Q: What surface does this nanobody cover on its target, a bacterial methylated-DNA--[protein]-cysteine S-methyltransferase?

The target is: MNNQEKIWQIVYQIPKGKVASYGQIATLADLPGYARYVGYTMKSLPSDTKLPWHRVVNSQGKISLPRGSVQYQTQKLELEKEGIIFVNEKFSMPKFQWHAS

The starting binder is: EVQLLESGGGEVQPGGSLRLSCAASGFTLSSYFMSWYRQAPGKQREWVSVITSSGTAIYAESVKGRFTISRDNAKNTLYLQMSSLRAEDTAVYYCAKRDPSEGKRSLDPGFYWGQGTLVTVKP

This is the structural model for those sequences.
Amino acid sequence: MNNQEKIWQIVYQIPKGKVASYGQIATLADLPGYARYVGYTMKSLPSDTKLPWHRVVNSQGKISLPRGSVQYQTQKLELEKEGIIFVNEKFSMPKFQWHAS
Amino acid sequence: EVQLLESGGGEVQPGGSLRLSCAASGFTLSSYFMSWYRQAPGKQREWVSVITSSGTAIYAESVKGRFTISRDNAKNTLYLQMSSLRAEDTAVYYCAKRDPSEGKRSLDPGFYWGQGTLVTVKP
């Protein structure tokens, strides 16, 4: 498998209503230190993807996309549909982070 | 051609143990993330576990601490050691190899599945 495929396999496993950080995904995908590459991989997805990219967030419980962007609002809406609660554009990682290991 | 053959299913009492095997042919098992799925009667197929190329194991919450995924690279075989079995674990168990090209678009197309092996945990 190439590195993008490893990342896709892990992202598919994030449960509905849970999130994972870029660094967490990288580590689980056998790519420690590749957090920026996880971000690149999410950005490279086609617009009609079924991959749950919206569940990938930064370690601070924030969406990493520009706050005024359509992509930011789309990710926020998808997370809210799954029960993620935002306060001041941030959500609780202790509450919502996927505990995969 | 990719082939996956599950075995090791059977009837077991609650609290019992089984080891499932998945013999792989047509590819090198350790070059891929390999998964176990299960499907109970009338339910959707659900993910159970995945093992990465480096051997990192990841589990669904419902099986953590009871199931262990592993592989034997020399035999090209995937295993699922199940312990502390419960009635809710009754299902047909499938091993799966994901087609590398499918991660961009869909969860359904491009899985290679075996025929499954039935695990029945008696009430």

A: It covers the target's N-terminal stretch from M1 to Q13, the patch at L28 to D30, the loop around P46 and the tail from W98 to S101. Numbering runs sequentially along each chain and follows no antibody scheme. All structures and outcomes here are computed, and none is confirmed by experiment. Each candidate is built from, and compared with, the best design so far, called the incumbent.

Q: What do the swaps S54A and I58M do in the binder's CDR2?

A: S54 hydrogen-bonds to target D30, while I58 rests against target L28, W98 and A100. The candidate is predicted to bind worse, with no reliable placement on the target. Flexible methionine may fit that hydrophobic patch less snugly, though either swap could be responsible.

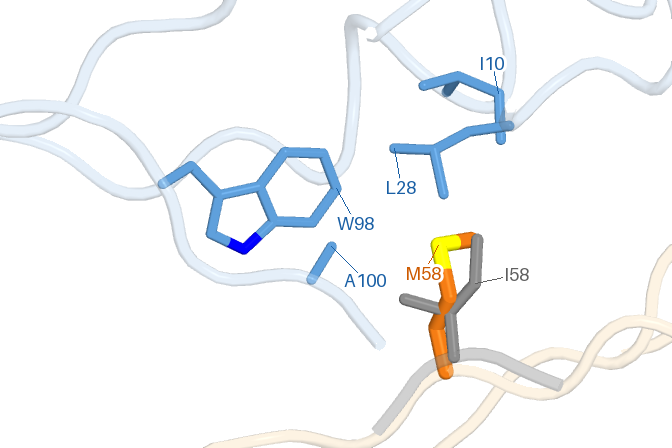
I58M is shown with the old side chain gray, the new one orange, and target I10, L28, W98 and A100 blue. Here and below, any dashes link polar atoms that lie close in one sampled model; a bond that most other predictions lack is treated as absent in the text.

Q: What about F33Y with T52N?

A: F33, in CDR1, lies against target M1, K6, Q9, I10 and A29, and T52, in CDR2, hydrogen-bonds to target D30. This pair is predicted to bind worse. Its pose is uncertain, but an added hydroxyl might crowd the ring's site, or asparagine might misalign the hydrogen bond.

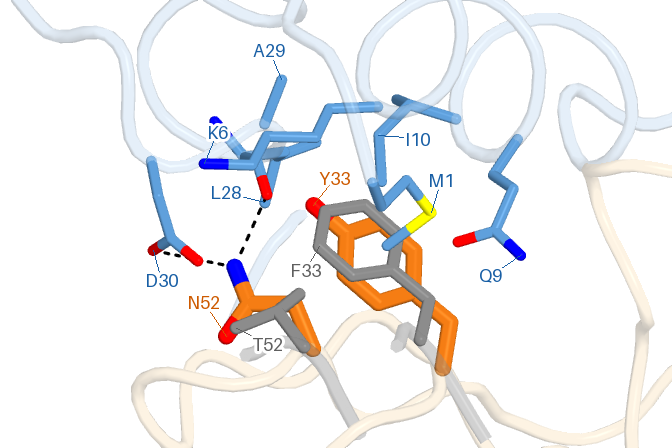
F33Y and T52N appear among target M1, K6, Q9, I10, A29 and D30.

Q: And T56P with R105I?

A: T56, in CDR2, only grazes target D30. R105, in CDR3, touches target P46 and forms a salt bridge with target D48. Worse binding is predicted, without a dependable pose. Proline could distort CDR2, or isoleucine could lack the reach to cover the target loop.

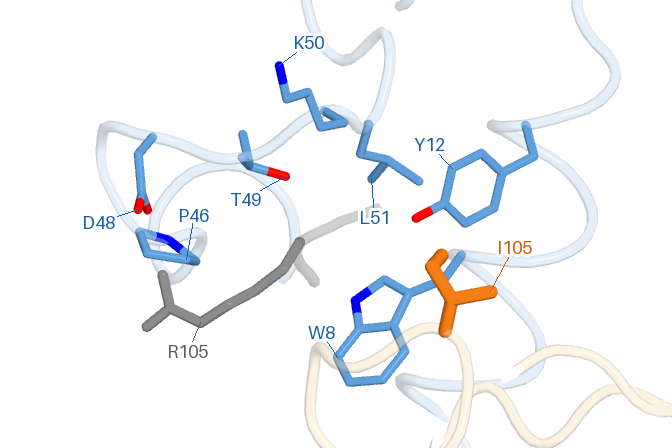
R105I is laid onto the earlier design's pose near target W8, P46 and D48.

Q: How does G103V fare?

A: G103, in CDR3, has no lasting contact with the target. Predicted binding is about the same, so the incumbent stays. Valine reaches target W8, but that touch apparently adds little.

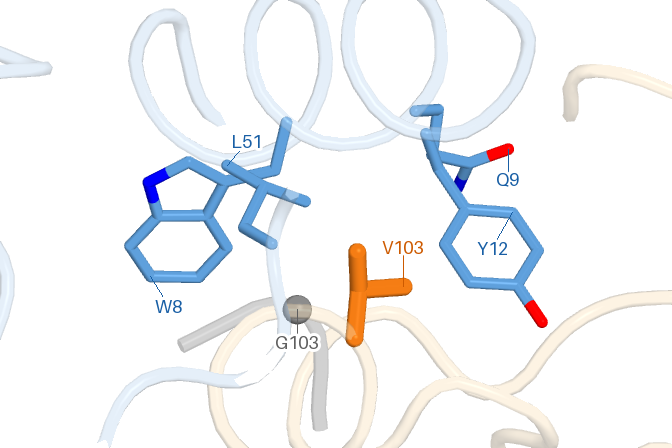
G103V is drawn with target W8, Q9, Y12 and L51.

Q: What happens with S54D and G103A?

A: S54 bonds to target D30 through both backbone and side chain, whereas G103 has no steady partner. The candidate is predicted to bind worse, and its contacts are unresolved. Repulsion between the new aspartate and target D30 is a plausible cause.

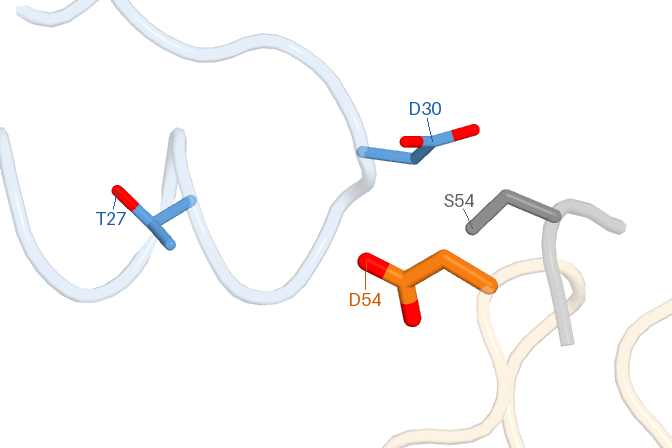
S54D appears beside target T27 and D30.

Q: And G103A alone?

A: Replacing that unengaged glycine leaves predicted binding essentially unchanged, and the swap is not kept. Alanine touches target W8, and its backbone hydrogen-bonds to target Y12. Its neutrality points to S54D as the liability in the previous pair.

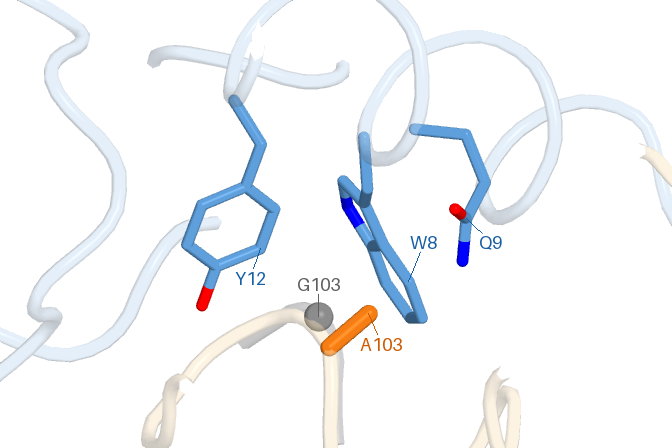
G103A is shown with target W8, Q9 and Y12.

Q: What does F33Y do alongside I58Y?

A: F33 sits between the target's first helix and A29, and I58 meets target L28, W98 and A100. With two tyrosines, the design is predicted to bind worse. No clear pose emerges. Both swaps add bulk and polarity to largely hydrophobic sites, so either might fit poorly.

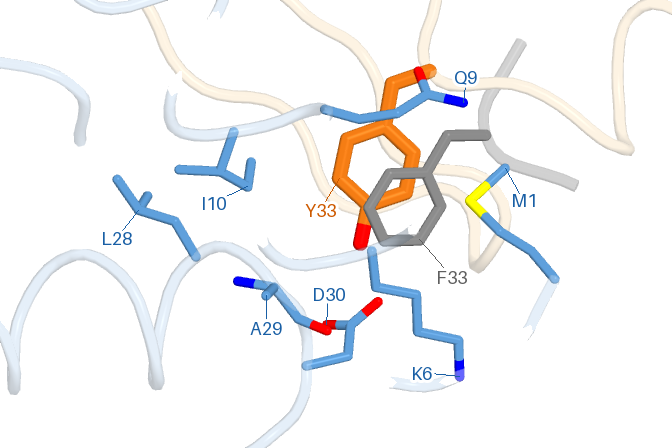
F33Y is drawn among target M1, K6, Q9, I10 and A29.

Q: How about T52N with P100D?

A: T52 bonds to target D30, and P100, in CDR3, leans on target E5. The prediction is worse binding, with no trustworthy placement. T52N is a suspect again, but aspartate also removes proline's rigidity and could repel target E5.

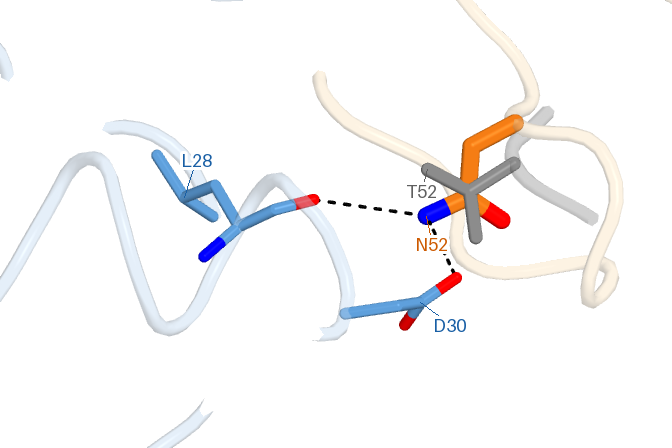
T52N appears next to target L28 and D30.

Q: What comes of R98K with R105Y?

A: Binder R98, in CDR3, touches target Q9, while R105 engages target P46 and D48. This candidate is predicted to bind about as well as the incumbent, which stays. Lysine still meets Q9, tyrosine lies against target W8, L45 and P46, and binder L107 picks up target K50. The broader packing may offset the lost salt bridge.

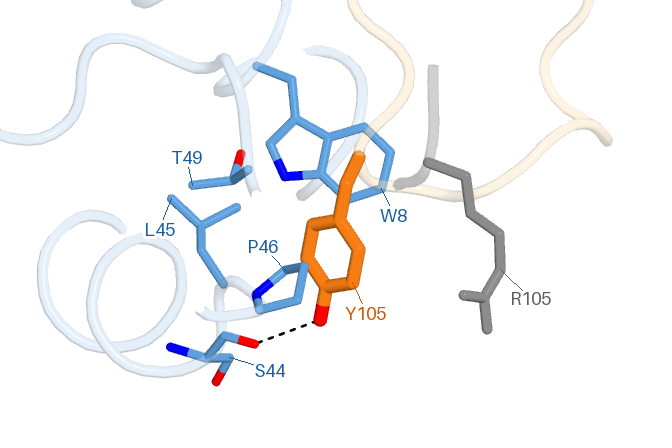
R105Y is shown near target W8, L45 and P46, with the old binder laid onto the new pose.

Q: And S101K with K104P?

A: Both are in CDR3, where binder S101 brushes target E5 and K104 rests on target W8. The pair is predicted to bind better and becomes the incumbent. K101 has no steady contact. P104 nestles against target W8, L45 and P46, and its backbone hydrogen-bonds to target Y12, T49 and the backbone of K50. Binder L107 also reaches K50. Proline may hold the loop in a shape that suits this nonpolar patch, although neither swap is seen alone.

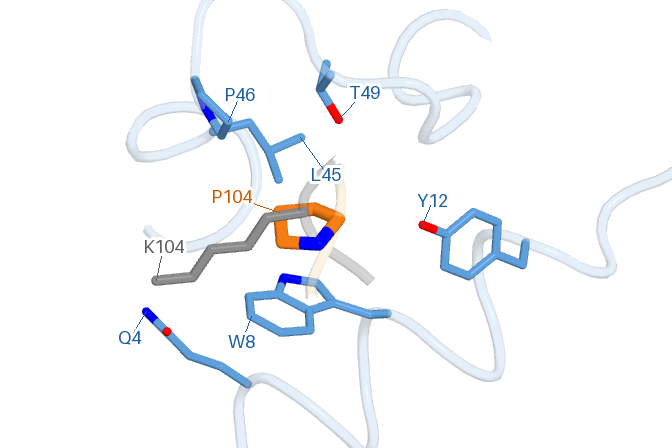
K104P is drawn with target W8, Y12, L45, P46 and T49.

Q: What do I58D and R98L do from there?

A: I58 covers target L28, W98 and A100, and binder R98 meets target Q9. The result is predicted to bind far worse and has no reliable pose. Burying a charge in the hydrophobic patch is probably costly, and leucine may be a poor neighbour for polar Q9.

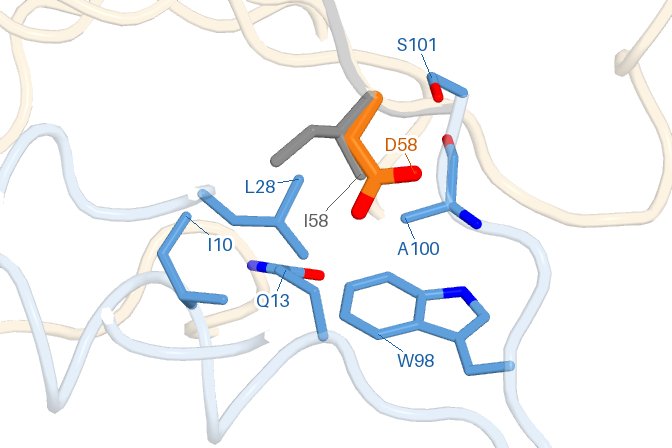
I58D is laid onto the earlier design's pose among target I10, L28, W98 and A100.

Q: How does T52N fare with P100H?

A: T52 holds its hydrogen bond to target D30, and binder P100 contacts target E5. Far worse binding is predicted, with the contacts unresolved. Every candidate containing T52N falls behind, which suggests that threonine's geometry suits D30, but a second swap always clouds the comparison.

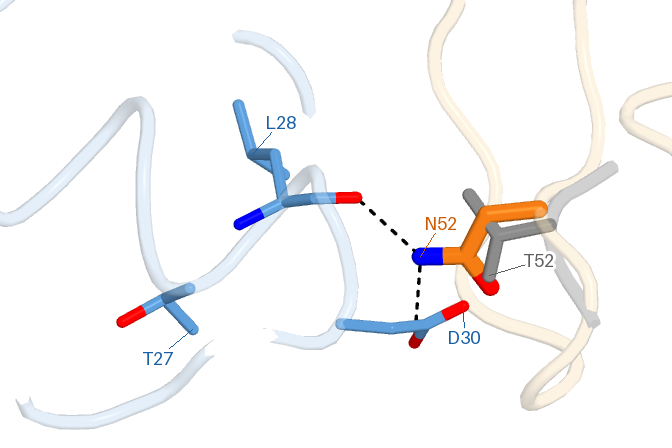
T52N is shown beside target T27, L28 and D30.

Q: What about S53Y with R98V?

A: S53, in CDR2, bonds to target D30 through its backbone, and binder R98 lies against target Q9. Together the swaps are predicted to bind far worse. Without a credible pose the cause stays open: tyrosine could crowd the CDR2 turn, or valine could leave a gap by the target helix.

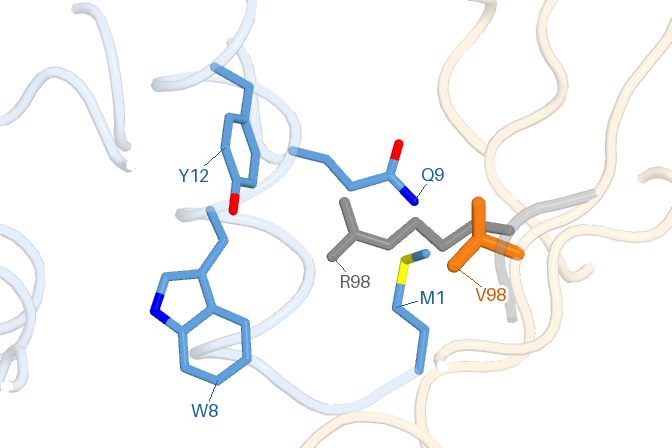
R98V is laid onto the earlier design's pose near target M1, W8, Q9 and Y12.

Q: And I58F alone?

A: I58 fits against target L28, W98 and A100. With phenylalanine, the design is predicted to bind far worse and finds no convincing placement. Hydrophobicity alone seems insufficient, so the site probably selects for isoleucine's compact, branched shape, consistent with the methionine, tyrosine and aspartate candidates.

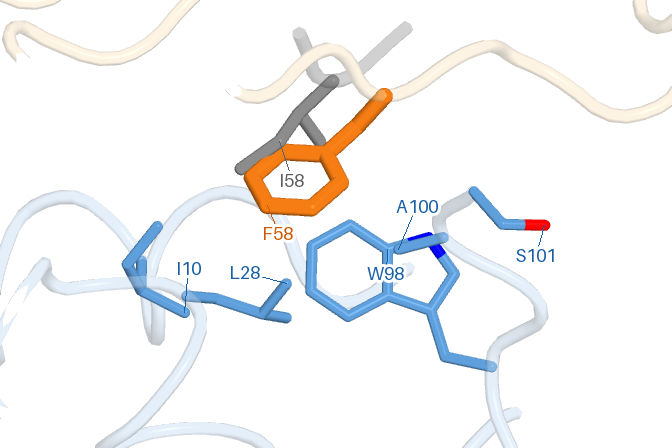
I58F appears among target I10, L28, W98, A100 and S101.

Q: What does S53D do?

A: S53 offers a backbone hydrogen bond to target D30. This single swap is predicted to bind far worse. The pose is uncertain, but a carboxylate beside D30 would likely be repelled, echoing S54D.

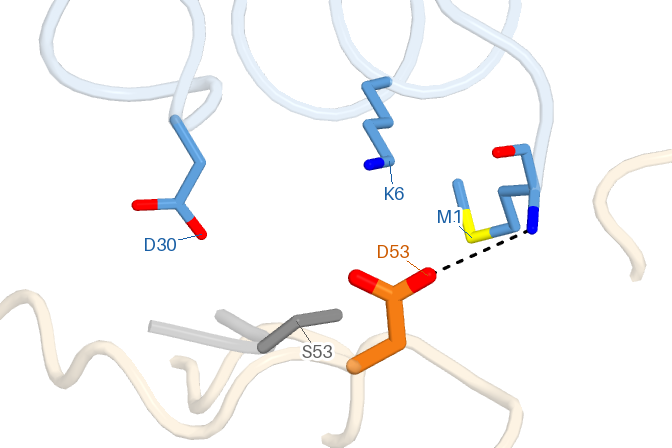
S53D is drawn with target M1, K6 and D30.

Q: How about E102A?

A: E102, in CDR3, has no steady target contact. The candidate is predicted to bind better and takes over as incumbent. Alanine just skims target W8. Binder L107 shifts from target K50 to Y12, and binder P104 loses its backbone bond to K50. These contacts do not explain the gain, though removing a negative charge near target E5 might help.

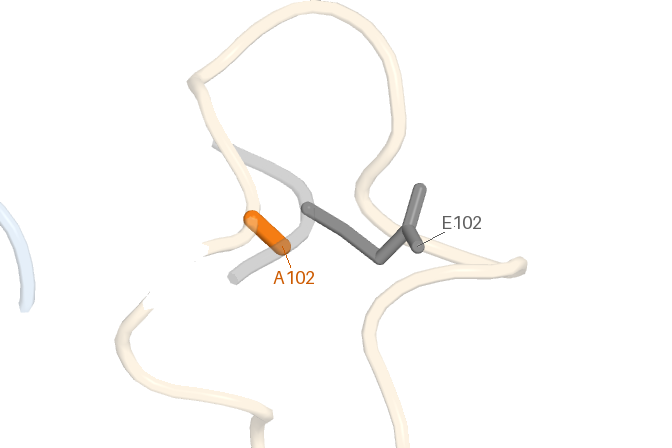
E102A is shown with no target residue close enough to be drawn.

Q: What happens with F33V and Y59F?

A: F33 now touches target M1, K6, Q9, I10, A29 and D30, while Y59, in CDR2, scarcely reaches target A100. The pair is predicted to bind far worse, with no dependable pose. Valine probably cannot fill the ring's space, though a cost from Y59F cannot be excluded.

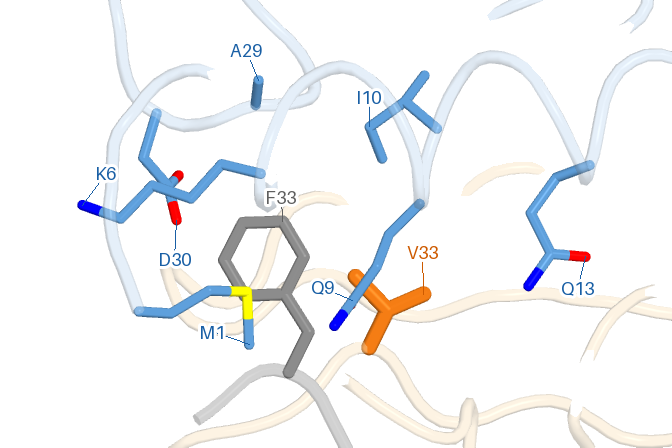
F33V appears among target M1, K6, Q9, I10, A29 and D30.

Q: And L29F with S54R?

A: Binder L29, in CDR1, has no lasting target contact, and S54 touches target D30 and bonds to it through backbone and hydroxyl. This candidate is predicted to bind far better and becomes the incumbent. F29 also stays off the target. R54 keeps the backbone bond and packing with D30 but loses the side-chain bond, and no salt bridge appears.

Nearby, binder S31 gains a backbone-to-backbone bond with target M1, and binder T56 meets target L28 and bonds to D30. Binder F33 lets go of D30, and binder R98 of target Q9. Arginine's charge may complement D30, while phenylalanine may brace CDR1 from within, but their shares cannot be separated.

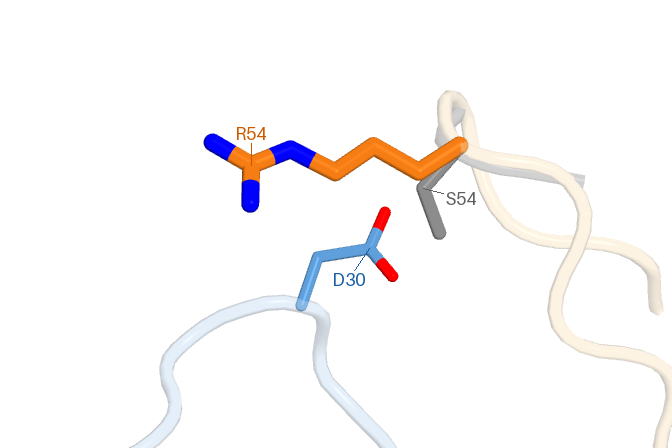
S54R is drawn beside target D30.

Q: Which design is best overall?

A: The one carrying L29F, S54R, S101K, E102A and K104P, which is predicted to bind far better than the start and has a confidently modelled interface.

Its sequence is: EVQLLESGGGEVQPGGSLRLSCAASGFTFSSYFMSWYRQAPGKQREWVSVITSRGTAIYAESVKGRFTISRDNAKNTLYLQMSSLRAEDTAVYYCAKRDPKAGPRSLDPGFYWGQGTLVTVKP

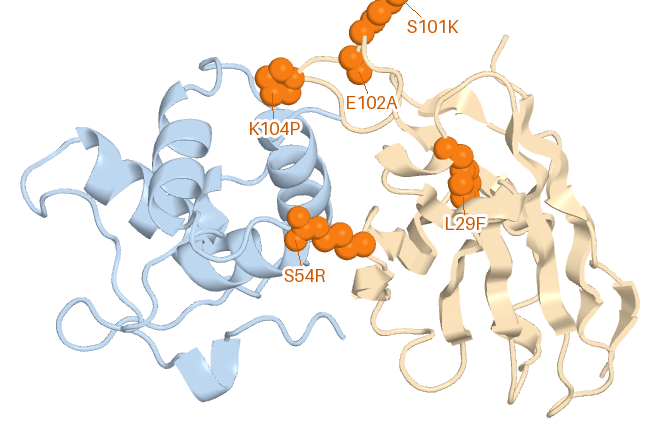
The whole final complex shows the target in pale blue, the binder in pale orange, and side chains that differ from the start as orange spheres.

Q: What does this target want from a binder?

A: The predictions favor two closely fitted hydrophobic anchors: phenylalanine at binder position 33, against the target's first helix and A29, and isoleucine at 58, against target L28, W98 and A100. They also favor a CDR2 that surrounds target D30 with hydrogen bonds, using threonine at 52 and 56, serine at 53 and arginine at 54, the last in company with phenylalanine at 29.

In CDR3, the favored combination has lysine at 101, alanine at 102 and proline at 104, whose ring meets target W8, L45 and P46. Binder R105 pairs with target D48, although tyrosine is tolerated there alongside R98K, and binder L107 covers target Y12 and K50. The framework contributes too, with Y37 and W47 at target Q13 and K64 bonding to the target's tail.

The predictions argue against acidic residues at binder positions 53 and 54 and against an aromatic ring at 58. On the weaker evidence of paired swaps, they also discourage resizing F33 or putting asparagine at 52. Extra contacts alone, as at binder position 103, bring no predicted gain.